User: What is the target?

Reply: It is a protein from Halolactibacillus alkaliphilus with a ribosomal protein eL8/eL30/eS12/Gadd45 domain.

User: Where does this nanobody sit on it? Numbering is sequential along each chain.

Target: MSNEQKILNLVGLATRARCAVFGEDQILKTIRNKEAKLVLLASDIGANTGKTLTDKSIYYGIPCRTFVEEAQLSQAVGKSRRVAVAITDAGFAKKMLSLLD

Starting nanobody: QVQLVESGGGPVEAGGSLRLSCAASGRTSSINYMAWFRQAPGKEREFLSVLSWSDGSTSIADSVKGRFTMSRDPAKITVYLQMNGLKPEDTAVYYCAAYRRRYGGGRGYDIQFPDWGQGTQVTVSS

Predicted structure:
């Protein structure tokens, strides 16, 4: 199993465990209040949204990474049009980062 | 390329103060953010503070808020970390980092901060 697929499985688990937040506004809220432990971006995220999420993640010291396309992210969480996700659990975030880095 | 050089570390007594500096050189015109991190032995690297180069605004981690302050010299590409009320648990290697946004998606897979200094040791004795 590739590291990408392992991360997607963890995102699916985190989503079912209510440790994943979607939507630009909601993700920005979790960044500002420091609930976000990791922000994942689809590699095909729009430039404006990607810049906004990256800049806010940097400013608040939240790890931020891109890895797969929107279609793969959406499929892993059983949703559509998901270009970004915030992981709010430190354990999930640490595991995902170890596979990304 | 951007080179980052930290200085100002060293031994200090508990309750004391230190001011760390990080000077950037090379292709510095593209720097968007500069940040401070630290890493104690056996611990994960810890975010401390970041400064936005465009407007000089800063953000600081809750763990050091009230004791540590980040600033810059606007005439140079240099940032500072003022550390007051130092405690033995502040003992760590302190790193400076820089973020540069790149065209073609400053691939987030770049680990967010691609440029790092070699670090400066801070040792707080009790």
């Amino acid at each position: 199993m590739s590291n990408e697929q392992k991360i997607l499985n963890l995102v699916g688990l985190a989503t079912r465990a209510r440790c994943a937040v979607f939507g630009e506004d909601q993700i920005l809220k979790t960044i500002r209040n420091k609930e976000a432990k990791l922000v994942l971006l689809a590699s095909d995220i729009g430039a404006n949204t990607g810049k906004t999420l990256t800049d806010k993640s940097i400013y608040y010291g939240i790890p931020c990474r891109t890895f797969v396309e929107e279609a793969q992210l959406s499929q892993a969480v059983g949703k559509s049009r998901r270009v970004a996700v915030a992981i709010t659990d430190a354990g999930f975030a640490k595991k995902m980062l170890s596979l990304l880095d | 390329q951007v080179q980052l050089v930290e200085s100002g570390g060293g031994p200090v007594e508990a309750g004391g103060s230190l001011r760390l500096s990080c000077a950037a050189s090379g292709r510095t015109s593209s720097i968007n953010y500069m940040a401070w991190f630290r890493q104690a032995p056996g611990k994960e690297r810890e975010f401390l503070s970041v400064l936005s180069w465009s407007d000089g605004s800063t953000s600081i981690a809750d763990s050091v808020k009230g004791r540590f302050t980040m600033s810059r010299d606007p005439a140079k590409i240099t940032v500072y970390l003022q550390m007051n009320g130092l405690k033995p648990e502040d003992t760590a290697v302190y790193y400076c980092a820089a973020y540069r946004r790149r065209y073609g998606g400053g691939r987030g897979y770049d680990i967010q901060f691609p440029d790092w200094g070699q670090g400066t040791q801070v040792t707080v004795s009790s």

Reply: It covers the target helix bearing Lys51, Asp55, Ile58 and Tyr59, and the neighboring strand around Cys64. Binder Tyr33, Val50, Tyr99 and Gln112 surround Ile58, while framework Glu44 and Asp62 pair with target Lys94 and Lys34. All structures here are computed rather than measured, and each substitution's effect is inferred from how a model judges the interface.

User: What happens with p.Val50Trp and p.Ser59Met in CDR2, plus p.Arg101Gln in CDR3?

Reply: Predicted affinity decreases sharply, and the model cannot place the candidate reliably. In the incumbent, Val50 rests on target Ile58 and Tyr59, Ser59 hydrogen-bonds to Tyr59's backbone, and Arg101 pairs with Asp55. Crowding or lost polar contacts could be responsible.

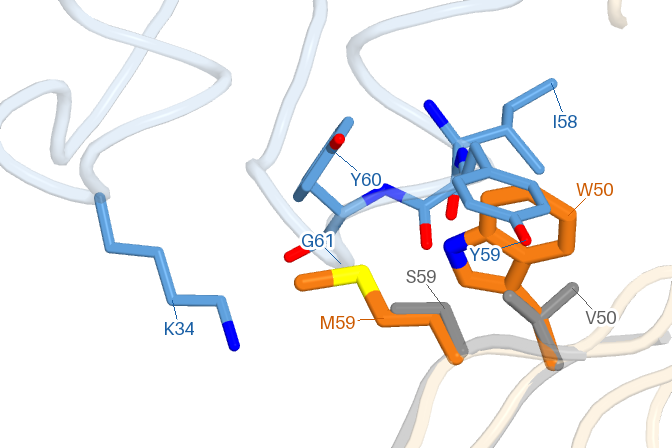
Substitutions p.Val50Trp and p.Ser59Met, overlaid on the earlier pose near target Ile58 and Tyr59, with old side chains gray, new ones orange and target residues blue. These views use one predicted model apiece and draw its polar contacts as dashes; the text follows the consensus of the predictions, so the two can differ.

User: And p.Arg101Tyr, p.Gly108Leu and p.Gln112Leu, all in CDR3?

Reply: This is a poorer predicted binder, with an uncertain pose. Tyrosine cannot keep Arg101's salt bridge, and leucine cannot reproduce Gln112's hydrogen bond to the target's Ile62 backbone. Gly108 only grazes target Thr66.

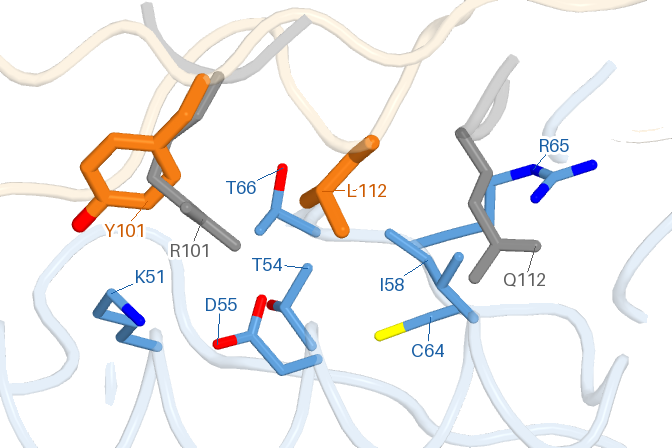
Substitutions p.Gln112Leu and p.Arg101Tyr near target Asp55, Ile58 and Cys64.

User: How about p.Arg107Gln, p.Gly108Ala and p.Ile111Ala?

Reply: Predicted affinity increases, making this the incumbent. Ile111 only brushes target Arg65 and Asp101, whereas Ala111 nestles against Ile58 and Cys64, with a backbone-to-backbone hydrogen bond to Cys64. A smaller side chain may let CDR3 approach the strand, though the substitutions are not tested separately. Gln107 and Ala108 make little contact, and Val50 leaves Ile58.

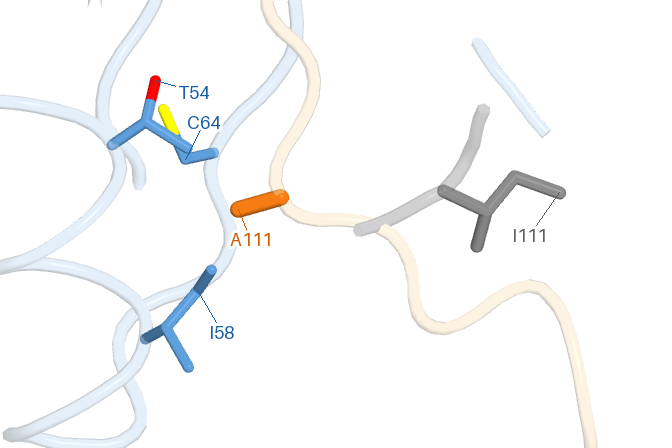
Substitution p.Ile111Ala near target Thr54, Ile58 and Cys64, with the old binder overlaid on the new pose.

User: What do p.Tyr99Glu, p.Arg101His and p.Gln112Asp do?

Reply: They are expected to hurt badly, leaving no dependable pose. In the incumbent, Tyr99 covers target Ile58, Arg101 pairs with Asp55, and Gln112 lies against Arg65. Glutamate plausibly makes a poor partner for hydrophobic Ile58.

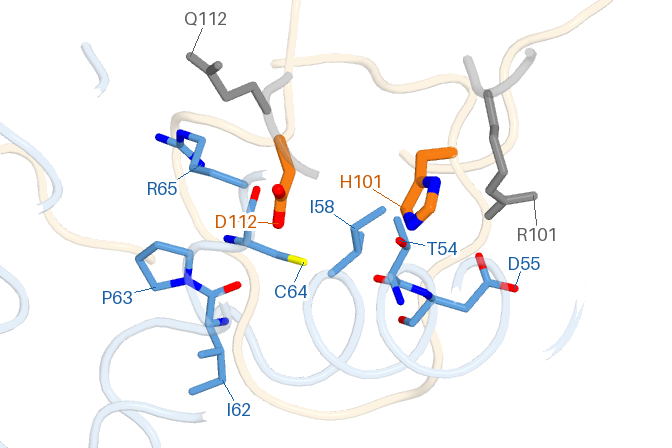
Substitutions p.Arg101His and p.Gln112Asp, overlaid on the earlier pose near target Asp55 and Arg65.

User: And p.Tyr109Met alone, in CDR3?

Reply: It is predicted to be harmless but no help, so Tyr109 stays. The tyrosine lies on target Ala47, Gly50 and Lys51, with hydrogen bonds to Ala47 and Thr66. Methionine keeps the Gly50 contact and hydrogen-bonds to Thr54 through its backbone, suggesting the ring is dispensable here.

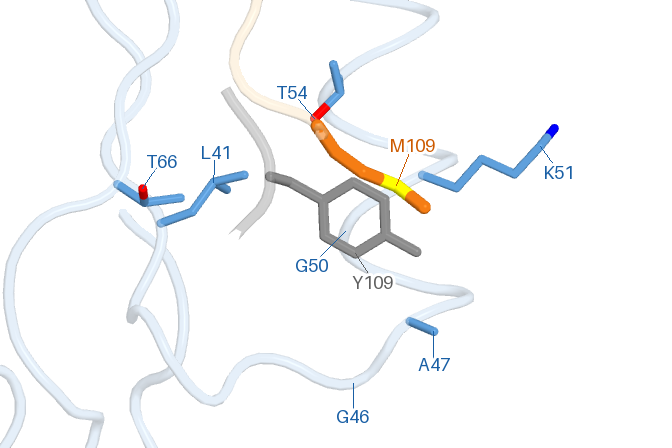
Substitution p.Tyr109Met near target Ala47, Gly50, Lys51 and Thr54.

User: What about p.Ser57Ala in CDR2, with p.Tyr99Phe and p.Gln112Asp?

Reply: By the model, this candidate is far less likely to bind, and its placement is unresolved. Ser57 hardly reaches target Tyr59, and phenylalanine keeps the ring that covers Ile58. Suspicion falls on Asp112, shared with an earlier candidate, although nearby target Arg65 might seem to suit it.

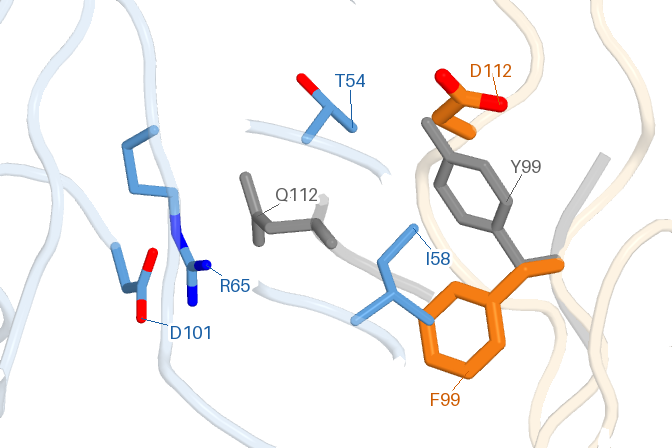
Substitutions p.Gln112Asp and p.Tyr99Phe, overlaid on the earlier pose near target Ile58 and Arg65.

User: How do p.Tyr33Leu, p.Tyr103Trp and p.Ala108Gly fare?

Reply: Predicted affinity drops steeply, and no reliable pose emerges. CDR1's Tyr33 both covers target Ile58 and hydrogen-bonds to Asp55, which leucine's side chain cannot do. Tyr103 and Ala108 have little target contact to lose, though changing them could reshape CDR3.

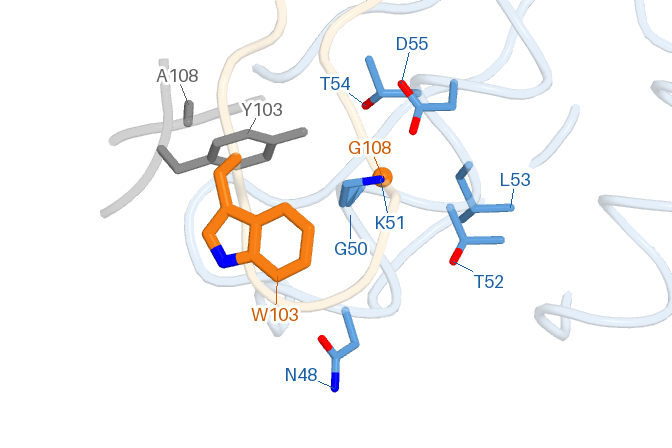
Substitutions p.Tyr103Trp and p.Ala108Gly, overlaid on the earlier pose near target Asn48, Lys51 and Asp55.

User: And p.Tyr33Arg, p.Ala108Pro and p.Gln112Tyr?

Reply: The set is predicted to be very harmful, with no trustworthy pose. Arginine could in principle pair with target Asp55, but it gives up the ring on Ile58. Proline restricts the loop, and Tyr112 adds bulk beside target Arg65, so blame is unclear.

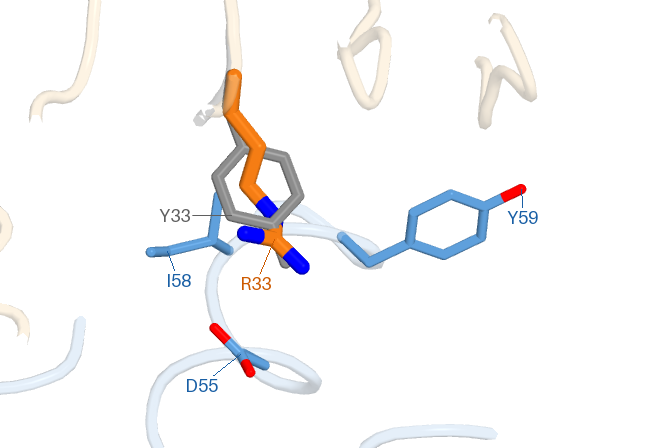
Substitution p.Tyr33Arg, overlaid on the earlier pose near target Asp55, Ile58 and Tyr59.

User: What comes of p.Arg100Leu, p.Gly104Tyr and p.Phe113Thr in CDR3?

Reply: They yield a better predicted binder, which becomes the incumbent. Positions 100 and 104 make no consistent target contact before or after, and Thr113 merely brushes Arg65 where Phe113 lies on Ile58. The pose shifts: Gln112 gains Cys64 and a hydrogen bond to Thr66's backbone, Tyr33 and Arg101 lose their bonds to Asp55, and binder Asp110 approaches that like charge. Arg101 also leaves similarly charged Lys51. The gain may reflect this repositioning.

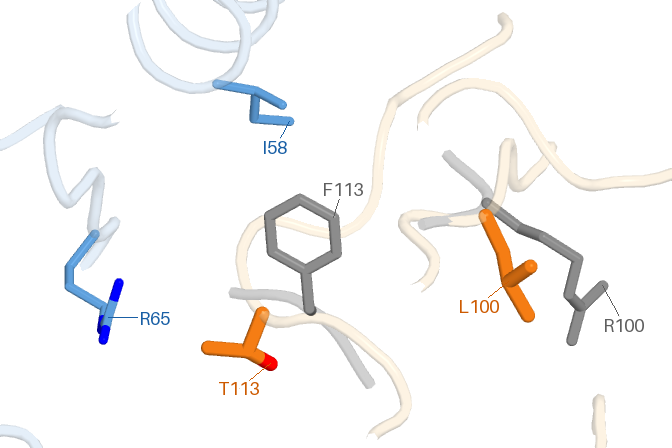
Substitutions p.Phe113Thr and p.Arg100Leu, with target Ile58 and Arg65.

User: And p.Asp110Pro alone?

Reply: It is predicted to be helpful and is carried forward. Proline replaces a negative charge beside target Asp55 and fits against Thr54, Asp55 and Ile58. Tyr33 regains its Asp55 hydrogen bond, Gln107 meets Lys51, and Ala108's backbone hydrogen-bonds to Lys51. Relieved repulsion and a compact, rigid ring probably both contribute.

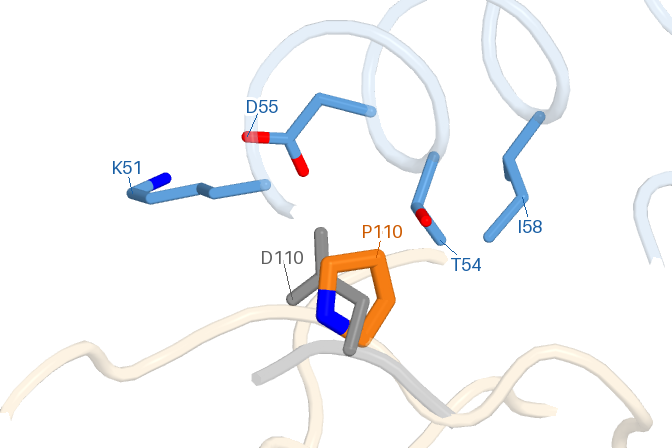
Substitution p.Asp110Pro near target Thr54, Asp55 and Ile58.

User: What about p.Ser57Leu?

Reply: Predicted affinity is essentially unchanged, and the incumbent stands. Ser57 now touches and hydrogen-bonds to target Tyr59, whereas leucine only skims it. That bond seems to matter little.

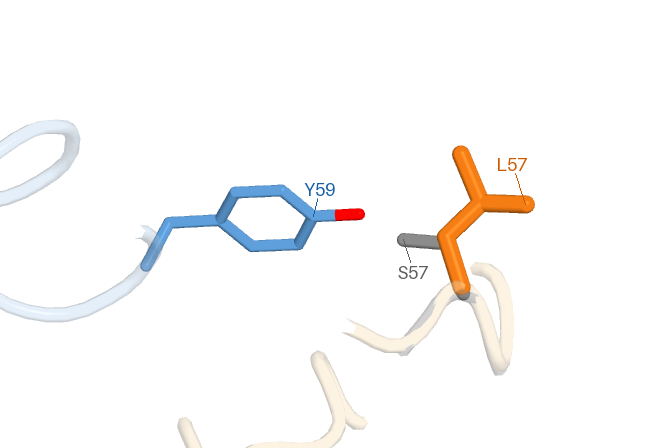
Substitution p.Ser57Leu beside target Tyr59.

User: And p.Pro110Lys?

Reply: Predicted affinity decreases greatly. Lysine forms no salt bridge with target Asp55 and keeps none of proline's contacts. Gln107 loses target Ala47, Asn48 and Lys51, although Gln112 gains a hydrogen bond to Thr54. The position apparently needs a close fit more than an opposite charge.

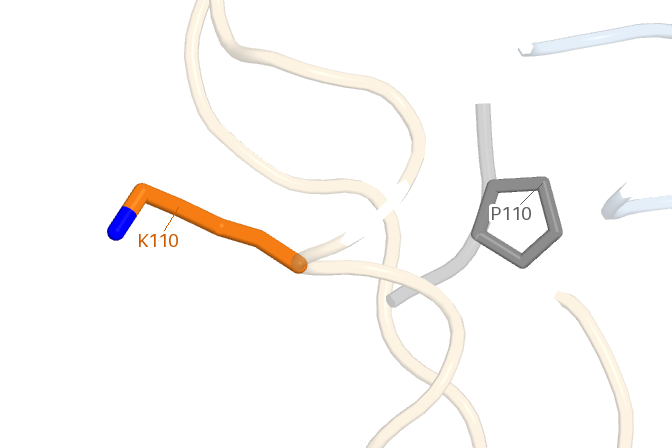
Substitution p.Pro110Lys, with the old binder overlaid on the new pose and no target residue close enough to draw.

User: What do p.Tyr33Lys, p.Ser57Glu and p.Ala108Lys do?

Reply: They make a much poorer predicted binder, which the model cannot position with confidence. Lys33 removes the ring from target Ile58, Glu57 brings charge beside Tyr59, and Lys108 could repel Lys51, which Ala108's backbone engages in the incumbent.

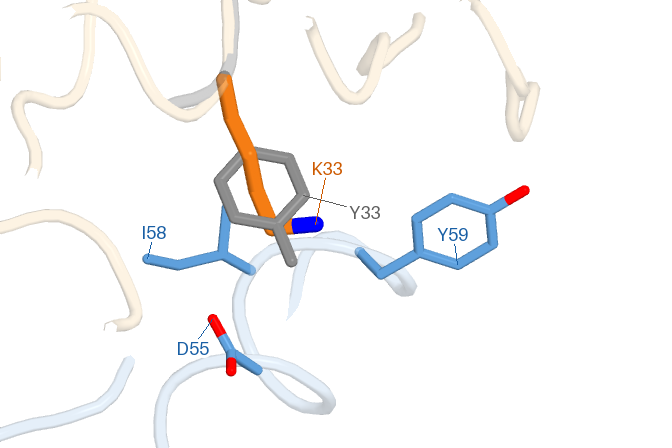
Substitution p.Tyr33Lys, overlaid on the earlier pose near target Asp55, Ile58 and Tyr59.

User: How about p.Tyr33Gly, p.Gln107Gly and p.Tyr109Phe?

Reply: These are expected to hurt severely, and the pose is undetermined. The glycines remove Tyr33's contacts with target Asp55 and Ile58, plus Gln107's packing and its hydrogen bond to Asn48. Those losses seem likelier causes than removing the hydroxyl from Tyr109, which lies on Gly50 and Lys51.

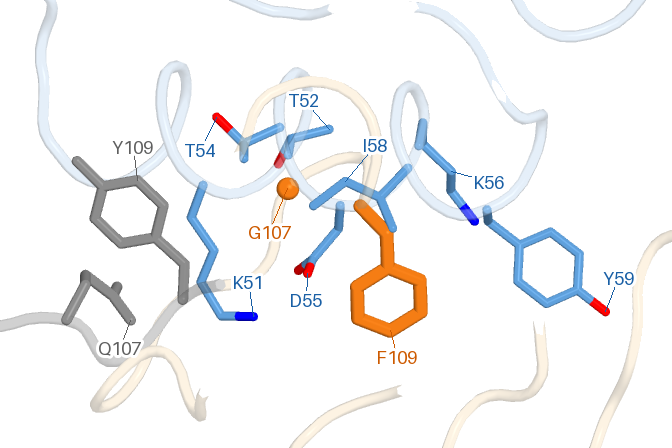
Substitutions p.Tyr109Phe and p.Gln107Gly, overlaid on the earlier pose near target Lys51, Thr54 and Asp55.

User: And p.Ser59Asp, p.Tyr109Phe and p.Pro110Ala?

Reply: The candidate is less likely to bind, by the model. Phe109 still covers target Gly50 and Lys51, adding Ala47, but Asp59 loses serine's hydrogen bond to Tyr59's backbone, and Ala110 scarcely reaches proline's partners. The Tyr33 bond to Asp55, the Asp62 salt bridge to Lys34 and Gln107's contact with Lys51 also disappear. Positions 59 and 110 are the likelier causes.

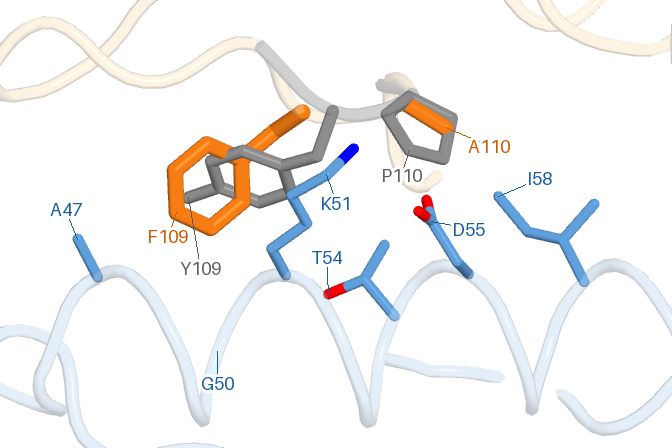
Substitutions p.Tyr109Phe and p.Pro110Ala near target Gly50, Lys51, Thr54 and Ile58.

User: What about p.Tyr33Lys, p.Thr58Ser and p.Tyr109Leu?

Reply: Predicted affinity falls a long way, with no credible pose. Thr58 hydrogen-bonds to target Tyr59 through its backbone, which serine could also do, and position 109 tolerates methionine in an earlier incumbent. That points toward losing Tyr33's contacts with Asp55 and Ile58, without proving it.

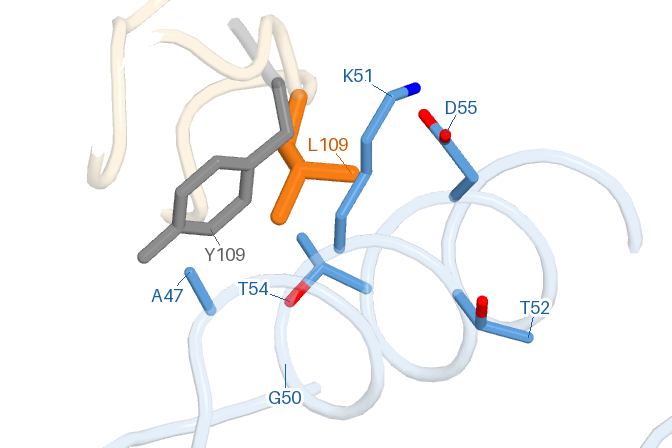
Substitution p.Tyr109Leu, overlaid on the earlier pose near target Ala47, Gly50 and Lys51.

User: Which design is best overall?

Reply: The incumbent carrying p.Arg100Leu, p.Gly104Tyr, p.Arg107Gln, p.Gly108Ala, p.Asp110Pro, p.Ile111Ala and p.Phe113Thr is a far better predicted binder than the start, with a confidently modelled interface.

Its sequence: QVQLVESGGGPVEAGGSLRLSCAASGRTSSINYMAWFRQAPGKEREFLSVLSWSDGSTSIADSVKGRFTMSRDPAKITVYLQMNGLKPEDTAVYYCAAYLRRYYGGQAYPAQTPDWGQGTQVTVSS

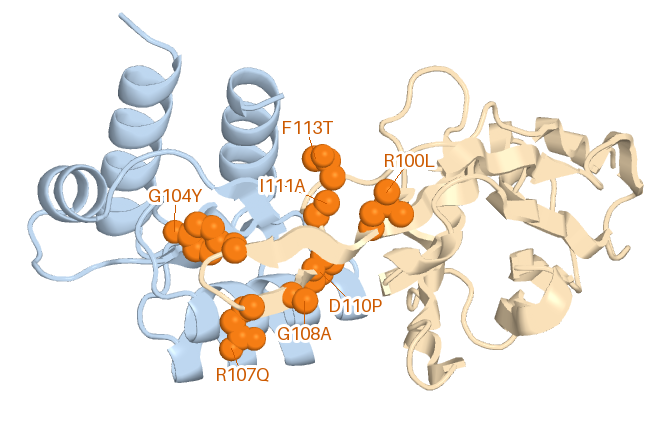
The final complex, with the target pale blue, the binder pale orange and side chains differing from the start as orange spheres.

User: What does this target want from a binder?

Reply: The predictions favor surrounding target Ile58 with rings: binder Tyr33, which also hydrogen-bonds to Asp55, Tyr99 and Pro110. Proline at 110 has the clearest individual support. Neutral Gln107, Ala108 and Tyr109 follow the helix around target Lys51, while Tyr104 hydrogen-bonds to Ser43's backbone and Gln112 engages Cys64 through Thr66. Small binder residues at 50, 58 and 59 meet target Tyr59, and acidic Glu44 and Asp62 pair with Lys94 and Lys34. Binder positions 57 and 109 allow some variation.

The predictions disfavor aspartate or lysine at binder position 110. Every candidate replacing Tyr33, Ser59, Tyr99 or Gln112 also fares worse, though always alongside other substitutions, so keeping those is prudent rather than proven.